# Reading the interface of a minibinder for a bacterial dehydratase

The starting design is a 90-residue minibinder that lays a helix and a strand against a putative pterin-4-alpha-carbinolamine dehydratase from bacteria. Every structure and outcome here comes from computational prediction, and no binding has been measured.

Target sequence: MKPSTKLSPSEIAERLKSLPGWRLENGAILREYTTDGWPTTLMLVNAIGFFAEAADHHPDLAISWGKVQVKLWTHSAGGITASDVELAQLIERTALWRPQAGSSALRGTTKKFVGS

Starting design: GLTVRVERFENAAGDIVTIYTYEYPADDDEESRRAALDAFMLTNEQMERRFGRKNVTARISFRDERAVRPSGEEYILRRARLEITERRRR

The binder's third strand pairs with a target strand, with backbone hydrogen bonds from Ala58 to target Ile63 and from Ile60 to target Leu61. Alongside it, the binder's first helix sets Ala36, Phe40 and Met47 against target Glu53, Gly49 and Leu42, respectively. At one end of the site, a binder loop meets target Trp38 and Trp65. At the other, binder Arg63 and Arg78 form salt bridges with target Asp60 and Asp56.

All mutations are in the binder, and each mutant is made from, and compared with, the best design so far.

## F40Y and R63K

Binder Phe40 rests on target Gly49, while Arg63 pairs with target Asp60 and leans on His75. The mutant scores below the starting design. Tyr40 hydrogen-bonds to target Asn46, but Lys63 holds no lasting contact. The cost could lie in accommodating the new hydroxyl, in losing the arginine's contacts, or in both.

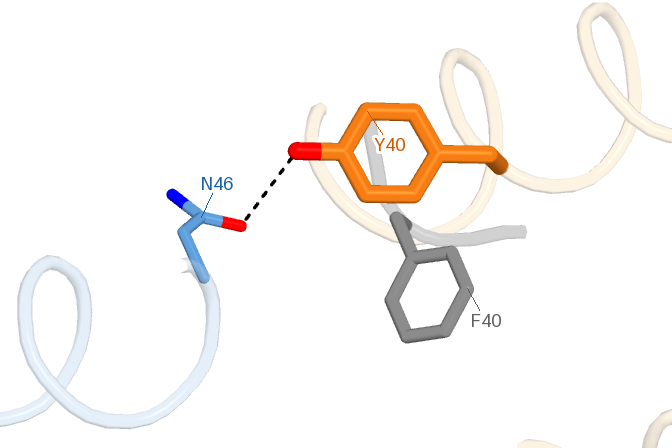
F40Y near target Asn46, with the old binder laid onto the new pose; the old side chain is gray, the new one orange and the target's residues blue. In every panel, a dashed line is a polar contact in that particular model; the text goes by what most predictions agree on, which may be fewer bonds.

## V56Q and I60R

Binder Val56 only grazes target Trp38, Ile63, Ser64 and Trp65, whereas Ile60 nestles against target Leu61 and Ile63. The predicted effect is strongly negative, and the binder can no longer be placed reliably. A likely cause is the arginine's charge, which is costly to bury among nonpolar side chains, although Gln56 may contribute.

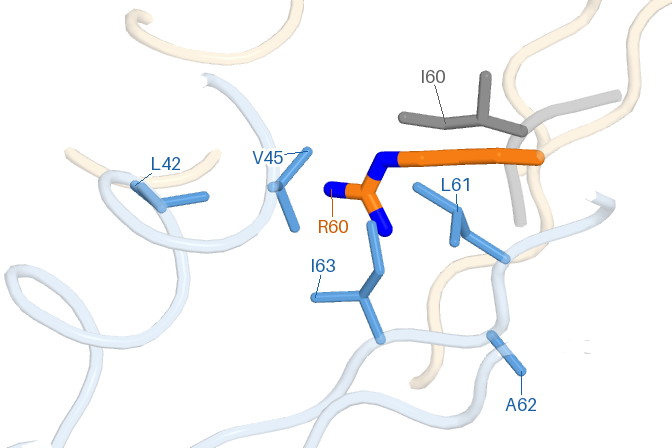
I60R among target Leu42, Val45, Leu61, Ala62 and Ile63, with the mutant laid onto the earlier pose.

## A58G

Binder Ala58 touches target Ile63 through both its backbone and its methyl group. With glycine, the modelled interaction gets weaker. The backbone hydrogen bond survives, but neither residue 58 nor binder Ile60 still sits snugly against target Ile63. The methyl probably fills a small space, and glycine's flexibility may also loosen the strand.

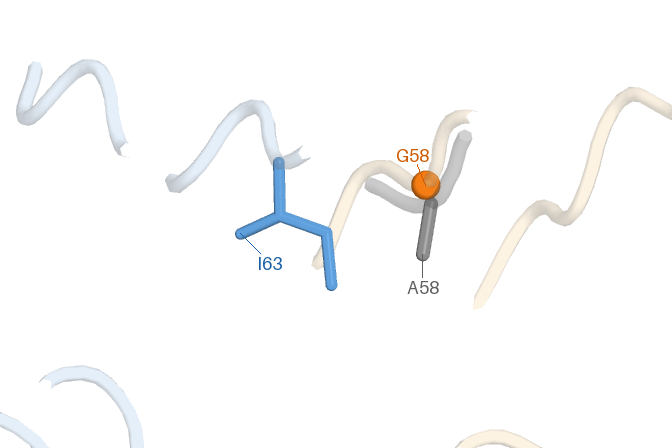
A58G beside target Ile63.

## F40L

The ring of binder Phe40 covers target Gly49. Leucine here is predicted to be severely damaging, leaving no trustworthy pose. A glycine exposes a flat patch on a helix, which a broad aromatic ring can presumably cover better than a shorter, branched side chain.

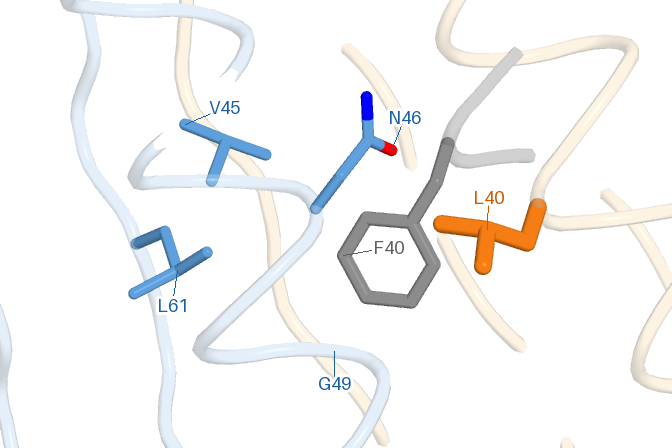
F40L with target Val45, Asn46, Gly49 and Leu61, the mutant laid onto the earlier pose.

## R53I and I60K

Binder Arg53 makes a backbone hydrogen bond to target Trp38, and Ile60 lies against target Leu61 and Ile63. This mutant scores far below the starting design, and its placement is uncertain. As with I60R, a positive charge in a nonpolar patch is the natural suspect, though neither mutant isolates it.

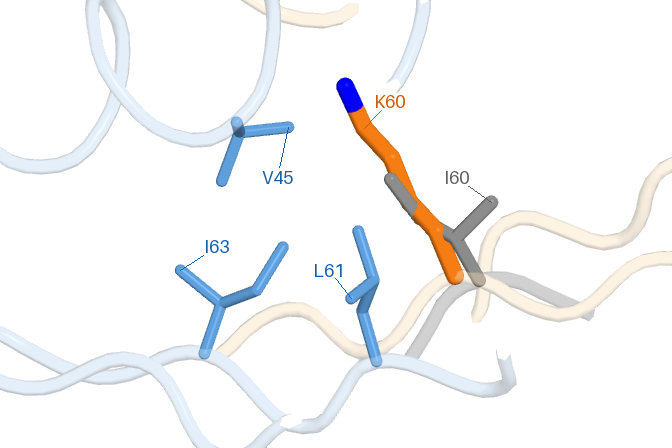
I60K with target Val45, Leu61 and Ile63, the mutant laid onto the earlier pose.

## N44D and M47L

On the binder's helix, Asn44 brushes target Asn46 and Met47 rests on target Leu42. The modelled interface deteriorates sharply, and no dependable arrangement emerges. Aspartate may be hard to bury between the helices, or leucine may fit less readily than flexible methionine. This pair cannot separate the two.

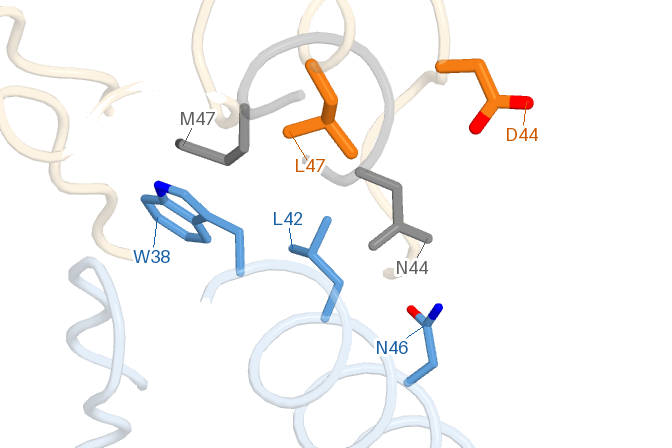
M47L and N44D with target Trp38, Leu42 and Asn46.

## A58R and R59G

Binder Ala58 and Arg59 are neighbours in the pairing strand, contacting target Ile63 and Ala62, respectively. Replacing them has a large negative predicted effect, with no credible pose. Arginine probably needs more room than position 58 offers, while glycine could destabilize the strand.

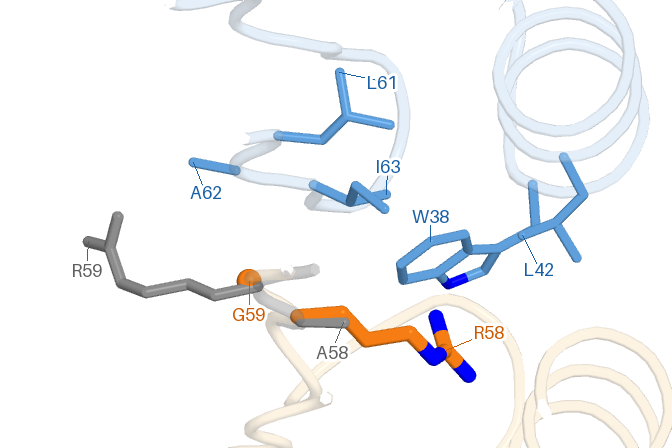
A58R and R59G with target Trp38, Leu42, Leu61, Ala62 and Ile63, the mutant laid onto the earlier pose.

## R53G and R63K

These binder arginines lie at opposite ends of the site, Arg53 at target Trp38 and Arg63 at target Asp60 and His75. The modelled interaction gets much weaker. The pose is too uncertain for contacts to explain why, though glycine might make the loop too mobile.

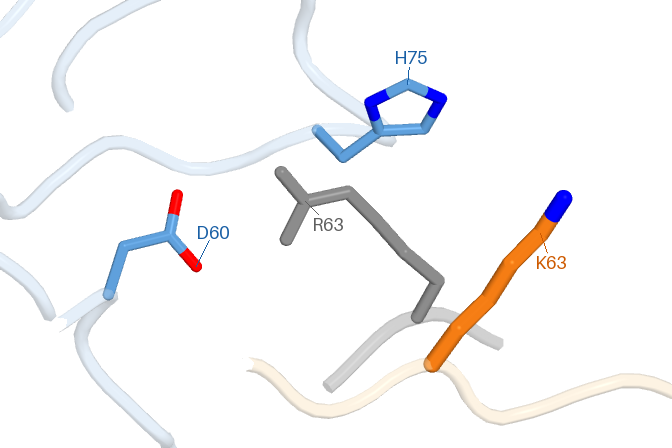
R63K near target Asp60 and His75.

## R33K and R63H

Binder Arg33 just reaches target Glu53, while Arg63 engages target Asp60 and His75. The pair is predicted to be damaging, so the starting design remains the best so far. Lys33 makes no persistent contact, His63 stays against target His75 without the salt bridge, and binder Val56 settles onto target Trp38. The lost charge pair might matter, but its effect is not isolated.

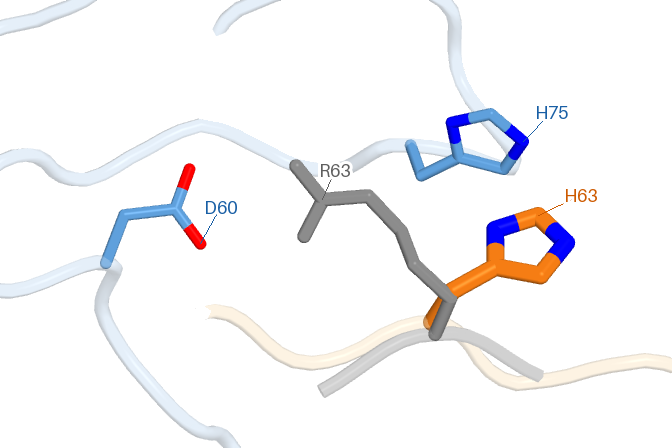
R63H near target Asp60 and His75.

## F51M and V56A

Binder Phe51, in the loop, has no consistent contact with the target, and Val56 only skims target Trp38, Ile63, Ser64 and Trp65. The modelled interface improves greatly, and both mutations are carried forward.

Met51 now lies against target Trp38 and Ile63, Ala56 lightly touches target Ser64 and Trp65, and binder Gly52 gains a backbone hydrogen bond to target Trp65. Flexible methionine may reach a nonpolar patch that the rigid ring could not, perhaps using space freed by the smaller alanine. The credit belongs to the pair.

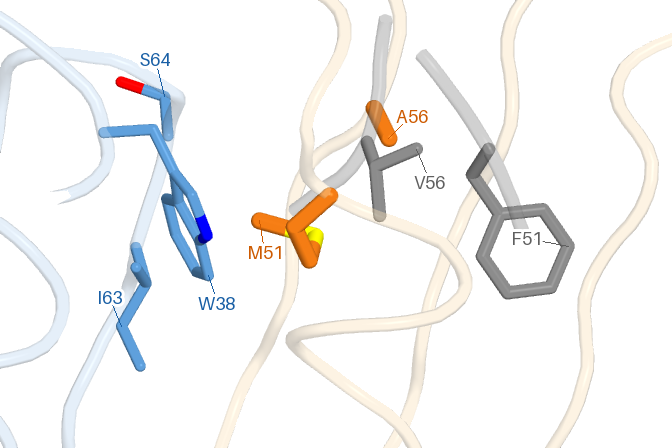
F51M and V56A with target Trp38, Ile63 and Ser64, the old binder laid onto the new pose.

## F40W

In the best design so far, binder Phe40 contacts target Asn46 as well as Gly49. Tryptophan is predicted to be advantageous, and this mutant becomes the best design so far. Trp40 still covers target Gly49 and extends to Glu53, which it both touches and hydrogen-bonds. The indole seems to suit this spot by combining a broad face with an NH donor.

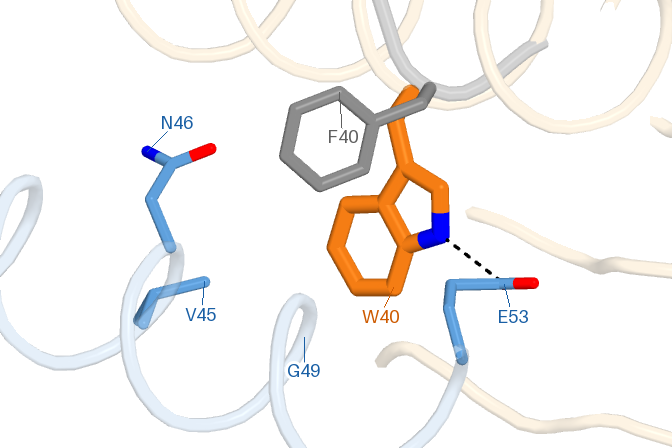
F40W with target Val45, Asn46, Gly49 and Glu53.

## R53E and R59L

Binder Arg53 now only grazes target Trp65, and Arg59 rests on target Ala62. The mutations are predicted to be tolerated, but bring no gain and are not kept. Glu53 has no stable partner, Leu59 preserves the contact with target Ala62, and binder Thr57 loses its contact with target Ser64. Apparently neither positive charge is essential in this design.

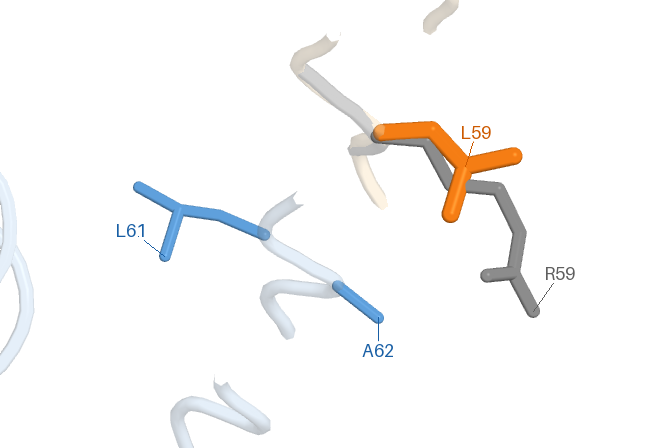
R59L beside target Leu61 and Ala62.

## A58E and R63K

Binder Ala58 sits against target Ile63, while Arg63 pairs with target Asp60 and now also hydrogen-bonds to His75. The mutant scores far below the best design so far and cannot be positioned with confidence. Glutamate would put bulk and charge into a tight nonpolar space, a plausible cause, though Lys63 may share the blame.

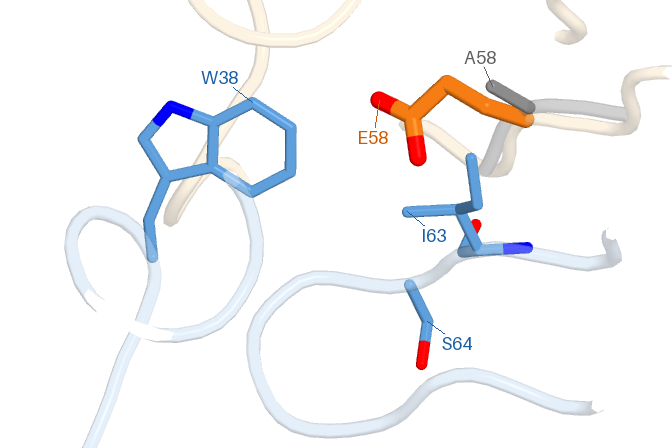
A58E with target Trp38, Ile63 and Ser64, the mutant laid onto the earlier pose.

## M47L and R63E

Here binder Met47 leans on target Trp38, and Arg63 holds target Asp60 and His75. The predicted effect is about neutral, so neither mutation is kept. Leu47 touches target Trp38 and Leu42, while Glu63 makes no sustained contact. Either the salt bridge adds little in this design or the leucine compensates. The result also casts suspicion on N44D in the earlier pair, although the surrounding design has since changed.

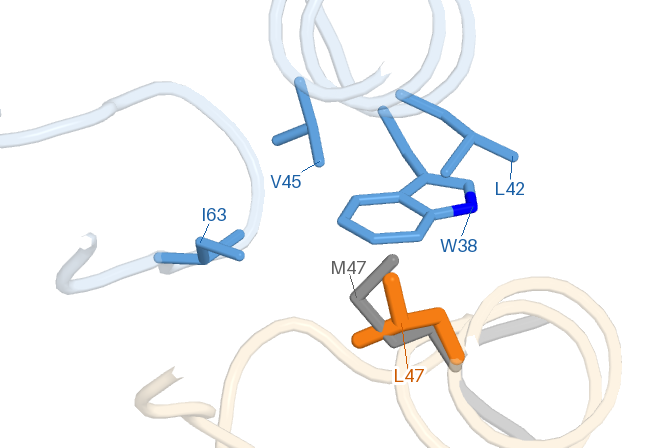
M47L with target Trp38, Leu42, Val45 and Ile63.

## A58V and F62K

Binder Ala58 meets target Ile63, and Phe62 lies on target His58. The modelled interface deteriorates badly. Val58 keeps the backbone hydrogen bond but loses the close fit against target Ile63. Lys62 stays on target His58 and forms a salt bridge with Glu53. Meanwhile, binder Trp40 trades target Glu53 for Val45, and binder Met47 leaves target Trp38.

Valine may crowd the strand, and lysine may compete with the tryptophan for its partner. A new salt bridge has to be weighed against what is lost around it.

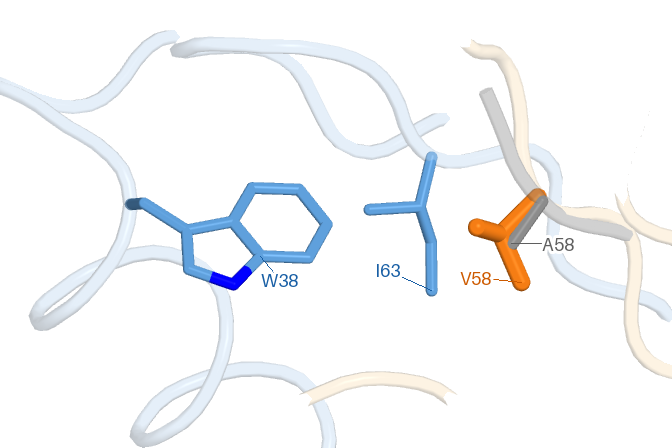
A58V with target Trp38 and Ile63.

## A36L and E48H

Binder Ala36 is now in only light contact with target Glu53, and Glu48 hydrogen-bonds to target Trp38. The predicted effect is negative. Leu36 presses against target Glu53, and His48 retains a hydrogen bond to Trp38. Elsewhere, binder Trp40 switches its hydrogen bond from target Glu53 to Asn46, binder Arg63 loses its hydrogen bond to target His75, and binder Asp64 nears the like-charged target Asp56. The larger leucine may nudge the binder out of position, though His48 could also contribute.

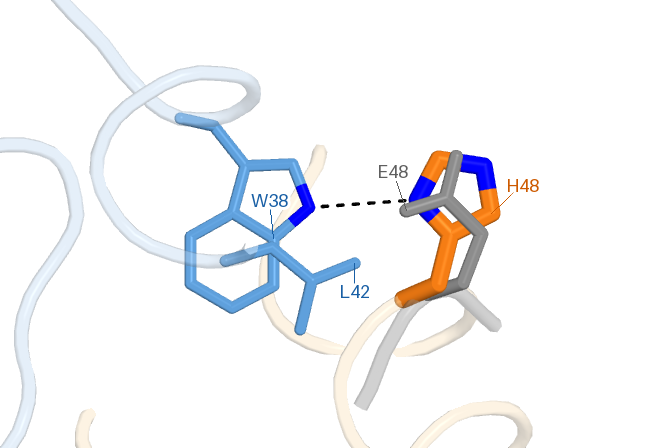
E48H with target Trp38 and Leu42.

## R63Q and E65R

Binder Arg63 engages target Asp60 and His75, whereas Glu65 has no regular contact with the target. The mutant scores about level with the best design so far and is set aside. Gln63 merely brushes target His75, and Arg65 finds no steady partner. This again suggests that the salt bridge to target Asp60 is dispensable here.

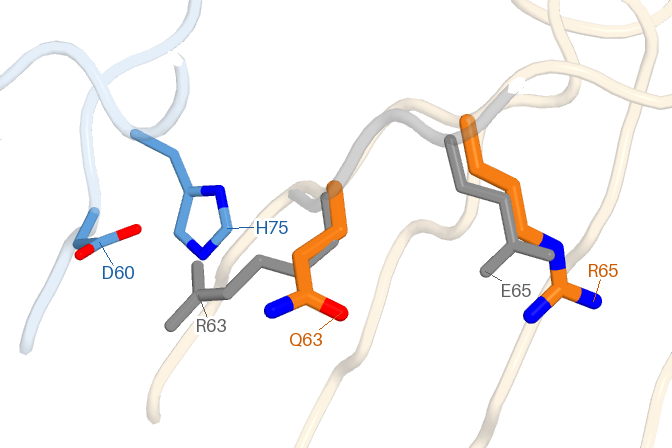
R63Q and E65R with target Asp60 and His75.

## N44M and R63L

Binder Asn44 now hydrogen-bonds to target Asn46, and Arg63 contacts target Asp60 and His75. The modelled interaction is essentially unchanged in strength, and the mutations are not kept. Met44 spreads over target Leu42, Val45 and Asn46, while Leu63 scarcely reaches His75. Binder Trp40 shifts from target Glu53 to Val45 and Asn46, binder Met47 gains target Ile63, and binder Glu48 loses its hydrogen bond to target Trp38. Added nonpolar contact may offset the lost polar bonds.

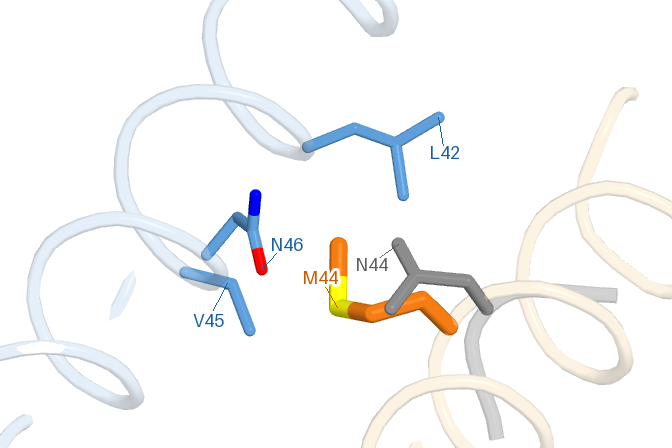
N44M with target Leu42, Val45 and Asn46.

## What this target wants from a binder

The best design overall carries F40W, F51M and V56A. It scores far above the starting design, and its interface is predicted with confidence.

Final design: GLTVRVERFENAAGDIVTIYTYEYPADDDEESRRAALDAWMLTNEQMERRMGRKNATARISFRDERAVRPSGEEYILRRARLEITERRRR

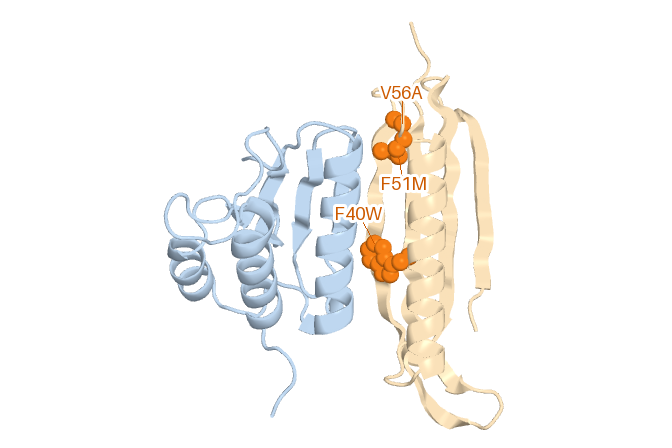
The whole final complex, with the target pale blue, the binder pale orange and the side chains that differ from the start as orange spheres.

The predictions favor a binder strand paired with target Leu61 and Ile63, carrying alanine at position 58 and a nonpolar side chain such as isoleucine at 60. On the binder's helix, they favor a broad aromatic at 40 over target Gly49, especially tryptophan, which also reaches target Glu53. Near target Trp38 and Ile63, they favor methionine at binder position 51 together with a small residue at 56.

With these in place, binder positions 53, 59 and 63 appear permissive, and leucine at 47 or methionine at 44 is tolerated in the pairs tried. The clearest mutations to avoid are A58G and F40L, each predicted to be damaging alone. Paired mutations also argue, less directly, against extra bulk at 58, positive charge at 60, aspartate at 44 and lysine at 62. Overall, the predictions favor a closely fitted nonpolar core beside the paired strands more consistently than salt bridges at the rim.